Mutating a minibinder against a Fusobacterium Smr domain

An isoleucine in a loop, just past the end of a β-strand, was the landmark of this site on an Smr domain-containing protein from Fusobacterium, and an 84-residue minibinder gathered its side chains around it. All structures and binding changes described here came from computational prediction, not from experiment.

Target sequence: MYNEIDLHNLDFKLALNIFKRKYNKALKRKDKREILIIHGYGANKLGHTPILATNLRVFLSKNKDKLSYRLSINPGVTYVTPIFKLD

Starting binder: QPIYRVTVTARELPDGTVIIDIRLPTGHRVIISGSAEEIAAMSDEELNERLRMQSVPELAIQLGVPVDLRFYREGDEIKAEVLN

Here is the predicted structure of the unmutated complex.
Amino acid sequence: MYNEIDLHNLDFKLALNIFKRKYNKALKRKDKREILIIHGYGANKLGHTPILATNLRVFLSKNKDKLSYRLSINPGVTYVTPIFKLD
Amino acid sequence: QPIYRVTVTARELPDGTVIIDIRLPTGHRVIISGSAEEIAAMSDEELNERLRMQSVPELAIQLGVPVDLRFYREGDEIKAEVLN
Repeated sequence: MYNEIDLHNLDFKLALNIFKRKYNKALKRKDKREILIIHGYGANKLGHTPILATNLRVFLSKNKDKLSYRLSINPGVTYVTPIFKLD
Repeated sequence: QPIYRVTVTARELPDGTVIIDIRLPTGHRVIISGSAEEIAAMSDEELNERLRMQSVPELAIQLGVPVDLRFYREGDEIKAEVLN
């Protein structure tokens, strides 16, 4: 079972704020389940870079001291394990 | 381009999830999961495409430089090599 956060089609700044809020809420209530981020990919539209997916992964990579994450064979989702509060 | 030895391990969890762990000797790492059933049903070409699609951009983010990989099956194992 996962805590799902649907962020698809949102701009990155809004998506990140929603993610951080829900992430920290789960930690506060001591919910240790993985968080399933649904962010989409979009790369099959004429070579567009999947901006949301890319930016979220950069953020996650920079915060490996506070969380762990794993990718999916489905490129539109990412799994996050919350460990420490995000700022 | 530097030559990397890429280590790929795959393990199946009791719930049928396969965890594919891709490691560079630098310590950089990508973990990709999927159902065992879905992964077993993929052709070699499809498996390569899916693993490349997820791992290559992720490793580029971690390394700060581009890298490309090719994945292939060797018996029951998944292996990877760095492309020039």

The binder's third strand paired with the target backbone, Ile31 hydrogen bonding to target Leu71 and Ser33 to Leu71 and that isoleucine, Ile73. Binder Val30 and Ile32 covered Leu71, while Ile32, Met42, Arg50 and Leu51 surrounded Ile73. The binder's second helix ran from target Tyr41 and Pro75 across to Tyr69 and Val58. This starting binder served as the current lead.

The first design changed Ile19 to Gln, Gln54 to Phe and Gln62 to Ser, and predicted affinity fell sharply. Gln54, on the second helix, had hydrogen bonded to target Arg57 and the Ser72 backbone and rested against Pro75; the other two only grazed the target. No reliable binding pose remained. Phenylalanine cannot make those side-chain bonds and may have been too bulky, but its effect was not isolated.

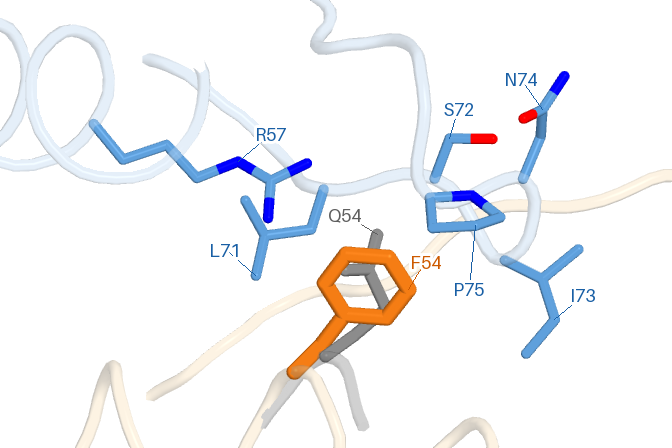
Gln54 to Phe, with the old side chain in gray, the new one in orange and target residues, including Arg57, Ser72 and Pro75, in blue. Dashes in these pictures mark polar contacts in a single prediction; the text goes by what most predictions agree on, which may be fewer bonds.

Arg50 to Lys, Glu58 to Tyr and Ile61 to Thr made the binder far less likely to bind, by the model. Along the second helix, Arg50 had hydrogen bonded to the backbone of target Ile73, Glu58 had bonded to Tyr69, and Ile61 had leaned on Val58. With all these anchors altered together, the binder could not be placed with confidence.

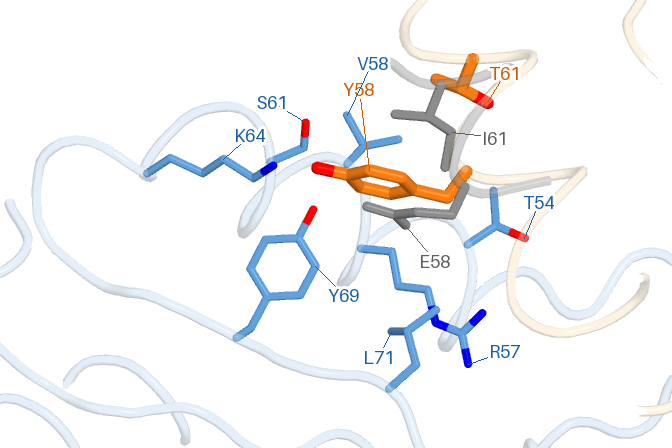
Glu58 to Tyr and Ile61 to Thr, overlaid on the earlier pose, near target Val58, Tyr69 and Leu71.

With Gln54 to Glu alone, predicted affinity decreased. Nearby target Arg57 might seem to invite an acid, yet the pose became uncertain. Glutamate keeps glutamine's shape but cannot donate a hydrogen bond, and its charge was probably costly to bury beside target Pro75.

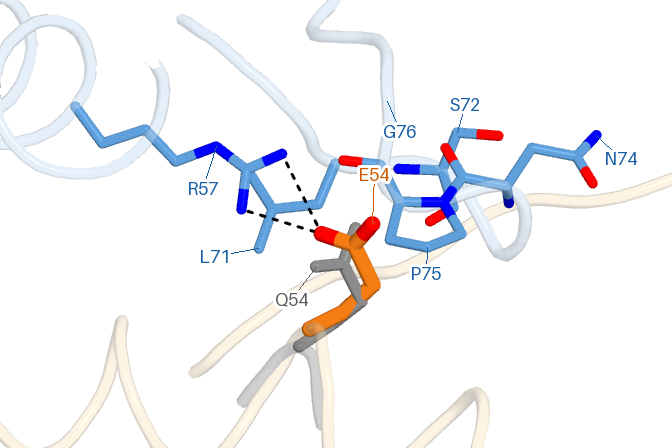
Gln54 to Glu beside target Arg57, Ser72 and Pro75.

A design combining Ser33 to Val, Glu38 to Arg and Ile61 to Glu brought a large drop in predicted affinity. Valine removed the hydroxyl that had bonded to target Arg70, and glutamate put a charge where Ile61 had met nonpolar Val58. Either could explain the lack of a settled pose, as could the charge reversal at Glu38, in the first helix at the fringe of target Ile73.

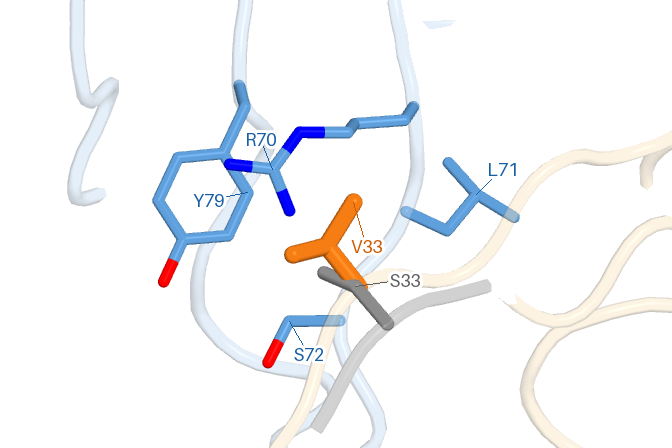
Ser33 to Val, superimposed on the earlier pose, with target Arg70, Leu71 and Tyr79.

When Ser33 to Phe, Met53 to Trp and Ile61 to Met were combined, predicted affinity fell steeply. Ser33 had sat within the strand pairing, and Met53 had lain against target Tyr41 and Pro75. Large rings may have crowded these places, though no dependable complex emerged to show it.

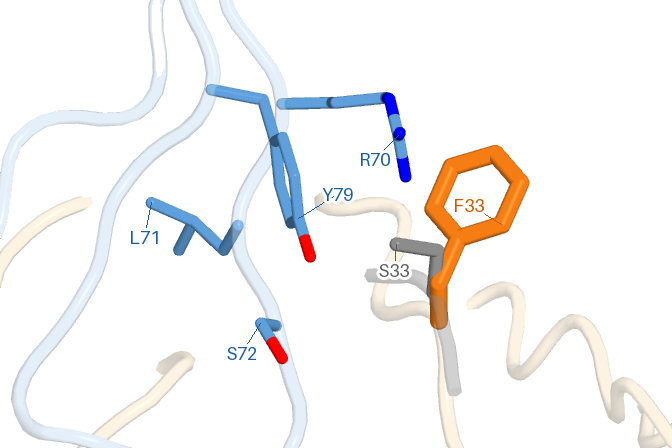
Ser33 to Phe next to target Arg70, Ser72 and Tyr79.

The next design carried Arg50 to Val, Glu58 to Lys and Ile61 to Met, and the model judged it much less likely to bind. Valine could not reproduce arginine's bond to the target Ile73 backbone, and lysine replaced the acceptor facing target Tyr69 with a positive donor. Both were plausible reasons why no clear pose was found.

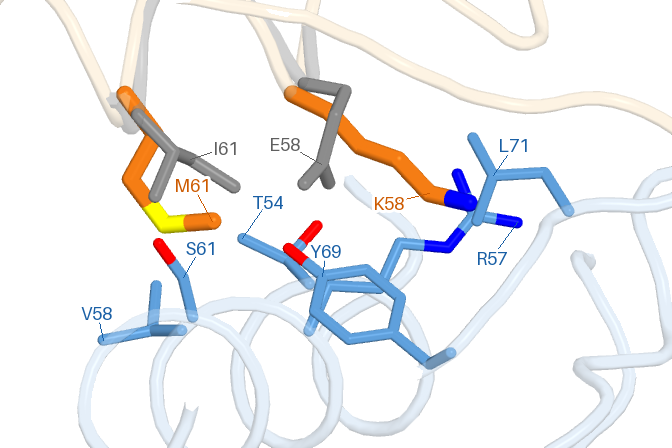
Glu58 to Lys and Ile61 to Met, laid over the earlier pose, with target Arg57, Val58 and Tyr69.

Ile32 to Lys, Gln54 to Arg and Ile61 to Leu together decreased predicted affinity greatly. Ile32 had nestled against target Leu71, Ser72 and Ile73, an unwelcoming place for a charge, and arginine at 54 would have approached the like charge of target Arg57. The pose was unresolved, so these remained inferences.

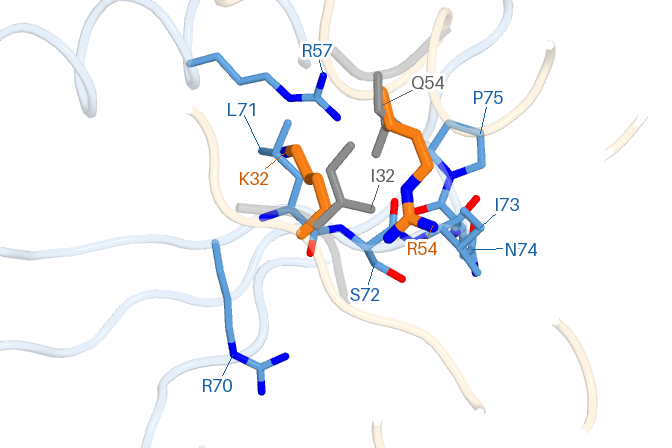
Gln54 to Arg and Ile32 to Lys, overlaid on the earlier pose, among target Arg57, Leu71 and Ile73.

Met53 to Ala left predicted affinity essentially unchanged. Alanine gave up the contacts with target Tyr41 and Pro75, which suggested that methionine gained little from them. The current lead kept Met53.

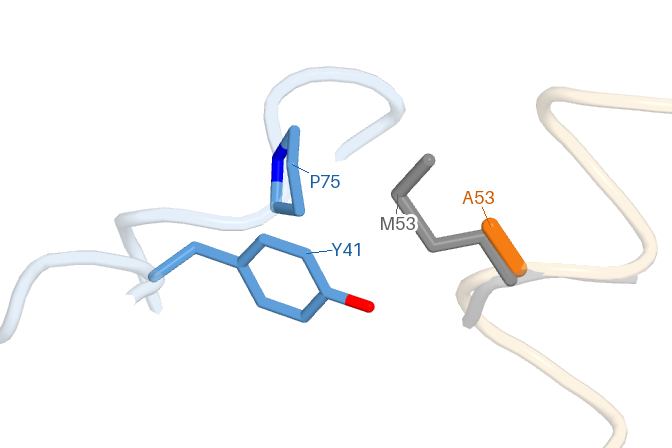
Met53 to Ala opposite target Tyr41 and Pro75.

After Leu13 to Arg, in the first strand, predicted affinity rose. Leucine had made no lasting contact with the target, and arginine lay near target Arg70, where like charges should repel, so the contacts did not explain the gain. This design became the current lead.

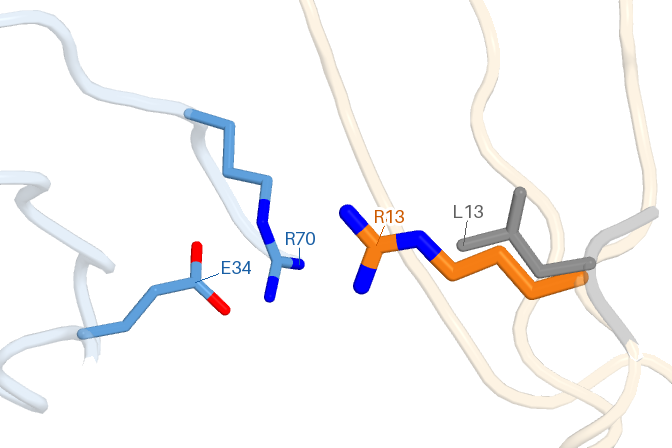
Leu13 to Arg with target Glu34 and Arg70.

On that background, Arg50 to Tyr lowered predicted affinity. Tyrosine still lay against target Ile73, but the hydrogen bond to its backbone was gone. Arginine apparently contributed through its polar tip as well as its long nonpolar stem.

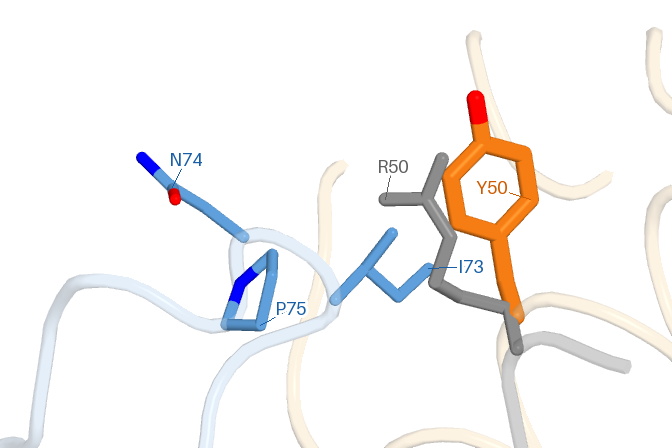
Arg50 to Tyr beside target Ile73, Asn74 and Pro75.

Arg29 to Ser, Ile32 to Val and Ser33 to Met, all in the third strand, gave a design far less likely to bind, by the model. Arg29 had only brushed target Lys64. Met33 preserved the backbone pairing but touched target Arg70 without bonding to it, and the shorter Val32 no longer reached Leu71. Binder Val30 also lost its packing with Leu71, and Ile31 with Arg70. New contacts from Glu38 to target Ile73 and Gln54 to Leu71 seemingly could not offset the looser strand.

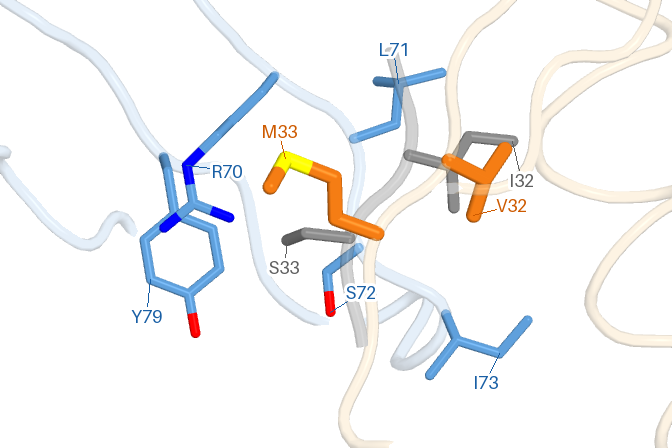
Ser33 to Met and Ile32 to Val along target Arg70, Leu71 and Ile73.

With Arg13 to Pro, Ser33 to Asp and Gln54 to Met, predicted affinity dropped heavily. No trustworthy pose survived, although aspartate might in principle have paired with target Arg70. Proline removed the helpful arginine and may have distorted the first strand, so little could be concluded about Asp33 or Met54 individually.

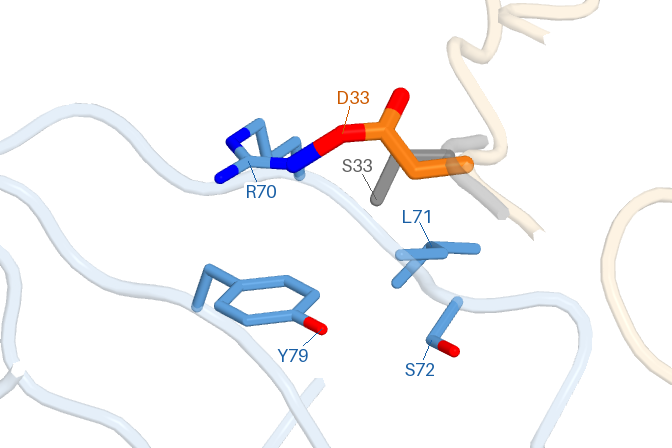
Ser33 to Asp near target Arg70, Ser72 and Tyr79.

Glu58 to Gly, on its own, caused a large fall in predicted affinity. Glutamate had hydrogen bonded to target Tyr69 and lain against both Tyr69 and Leu71. Glycine offers neither interaction and tends to loosen helices, which probably explained why the binder found no definite position.

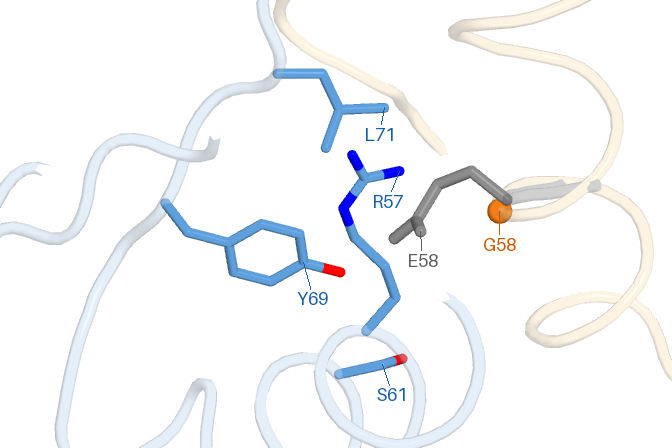
Glu58 to Gly, superimposed on the earlier pose, facing target Tyr69 and Leu71.

For Gln54 to Ile, predicted affinity held about level. The bond to the target Ser72 backbone disappeared, but isoleucine kept the Pro75 contact and added Leu71 and Ile73. Nonpolar packing seemed to pay for the lost bond, and the mutation was not carried forward.

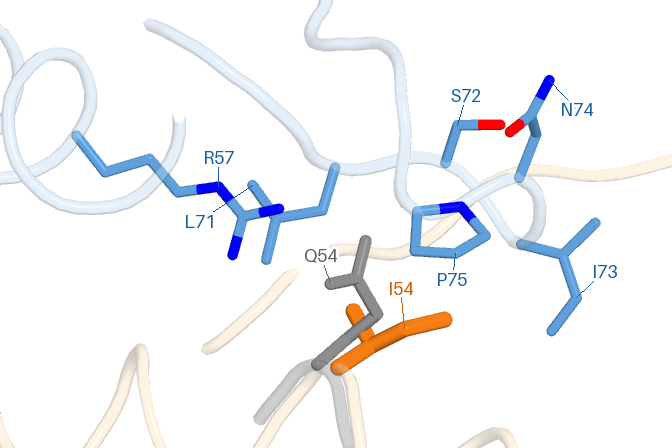
Gln54 to Ile among target Leu71, Ile73 and Pro75.

Glu58 to Asp increased predicted affinity. The shorter acid retained the bond to target Tyr69 and the packing against Tyr69 and Leu71, while binder Gln62 gained a hydrogen bond to target Lys64. Perhaps the shorter reach let this end of the helix settle closer. Asp58 joined Arg13 in the current lead.

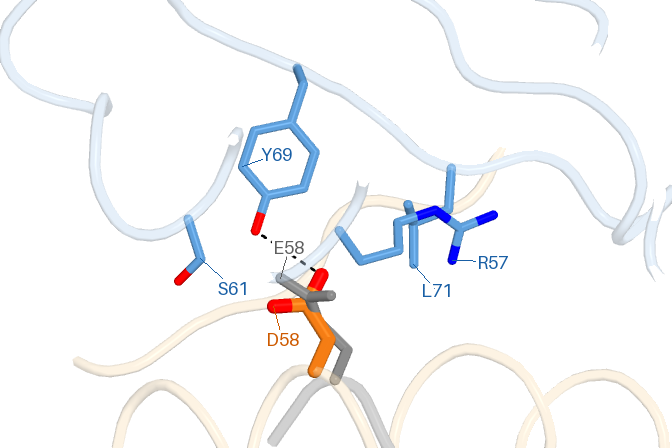
Glu58 to Asp with target Arg57, Tyr69 and Leu71.

A design with Ile39 to Phe, Met53 to Arg and Ile61 to Pro was, by the model, much less likely to bind. It had no convincing pose. Ile39, in the first helix, had made no steady contact, and Met53 had tolerated alanine, so proline was the natural suspect, likely to disrupt the helix where it met target Val58. Added bulk or charge at the other positions could also have mattered.

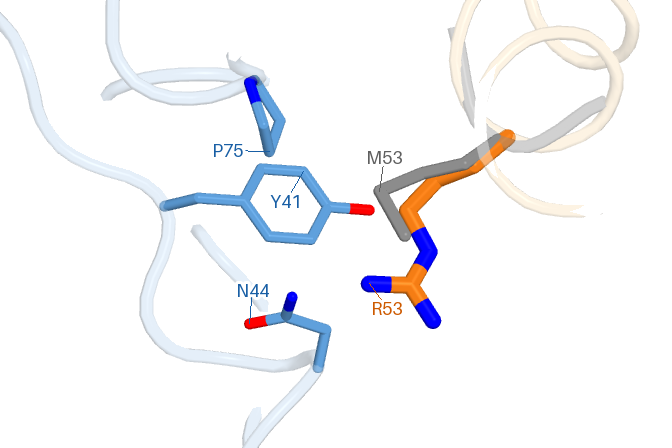
Met53 to Arg, laid over the earlier pose, near target Tyr41, Asn44 and Pro75.

Glu38 to Gln made no appreciable difference to predicted affinity. Where glutamate had skimmed target Ile73, glutamine hydrogen bonded to Asn74, but such a peripheral bond may do little more than replace one to water. The current lead kept Glu38.

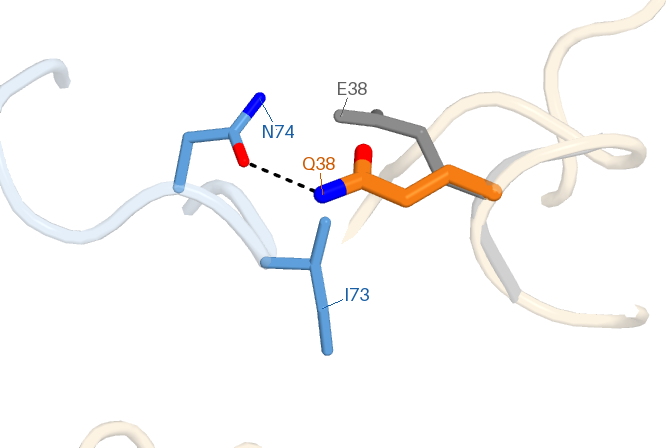
Glu38 to Gln beside target Ile73 and Asn74.

With Pro25 to Asn, Gln54 to Leu and Ser55 to Ala, predicted affinity rose. Leu54 gave up the bond to target Ser72, fitted against Leu71, Ile73 and Pro75, and made a backbone hydrogen bond to Arg57. Binder Asp58 gained contact with Arg57, while Leu51 drew away from Ile73. Position 25, in a loop, and position 55, in the second helix, had no steady target contact before or after. Leucine's packing was an appealing explanation, but isoleucine had touched the same patch without benefit, and the other mutations may have helped through the fold. All three were kept.

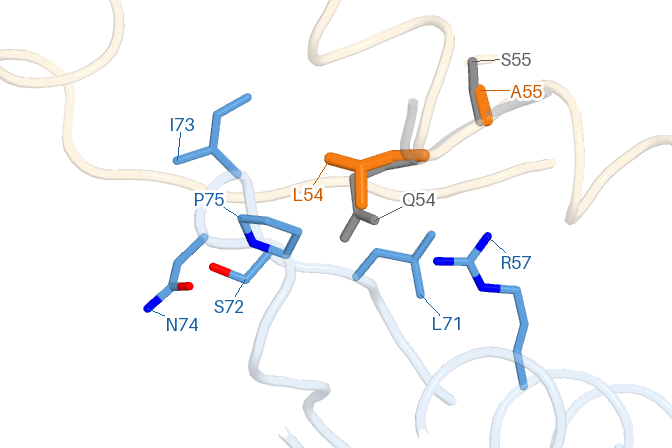
Gln54 to Leu and Ser55 to Ala with target Arg57, Leu71, Ile73 and Pro75.

That design was the best overall, carrying Leu13 to Arg, Pro25 to Asn, Gln54 to Leu, Ser55 to Ala and Glu58 to Asp. Its predicted affinity was far above that of the start, and its interface was modelled with confidence.

Final binder: QPIYRVTVTARERPDGTVIIDIRLNTGHRVIISGSAEEIAAMSDEELNERLRMLAVPDLAIQLGVPVDLRFYREGDEIKAEVLN

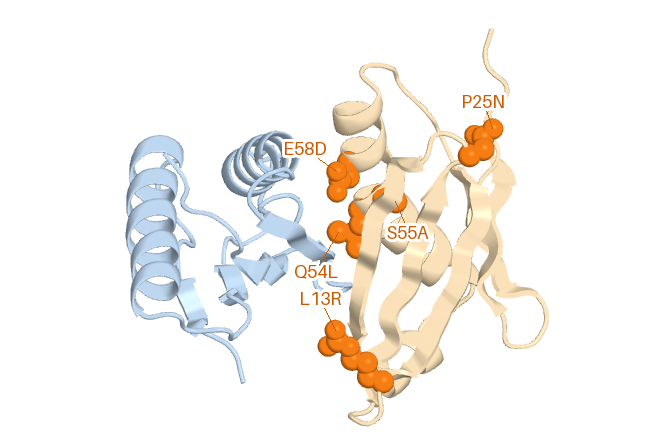
The final complex, with the target in pale blue, the binder in pale orange and side chains that differ from the start as orange spheres.

The predictions favored a binder that paired a strand with target Leu71 and Ile73 and covered both with nonpolar side chains. In the best design, that meant Val30, Ile31, Ile32 and a small, polar Ser33 bonding to target Arg70. On the second helix they favored arginine at 50 for the Ile73 backbone, and an acid at 58 for target Tyr69, aspartate more than glutamate. Position 54 suited an uncharged side chain of moderate size, with leucine doing best in the company of Asn25 and Ala55. Arg13 helped for reasons unexplained, whereas positions 38 and 53 each tolerated a mild change. Ile61 against target Val58 was worth keeping, though it was never mutated alone. The clearest things to avoid were tyrosine at 50, glutamate at 54 and glycine at 58; the combined designs argued, less directly, against charge at 32, larger side chains at 33 and proline within a strand or helix.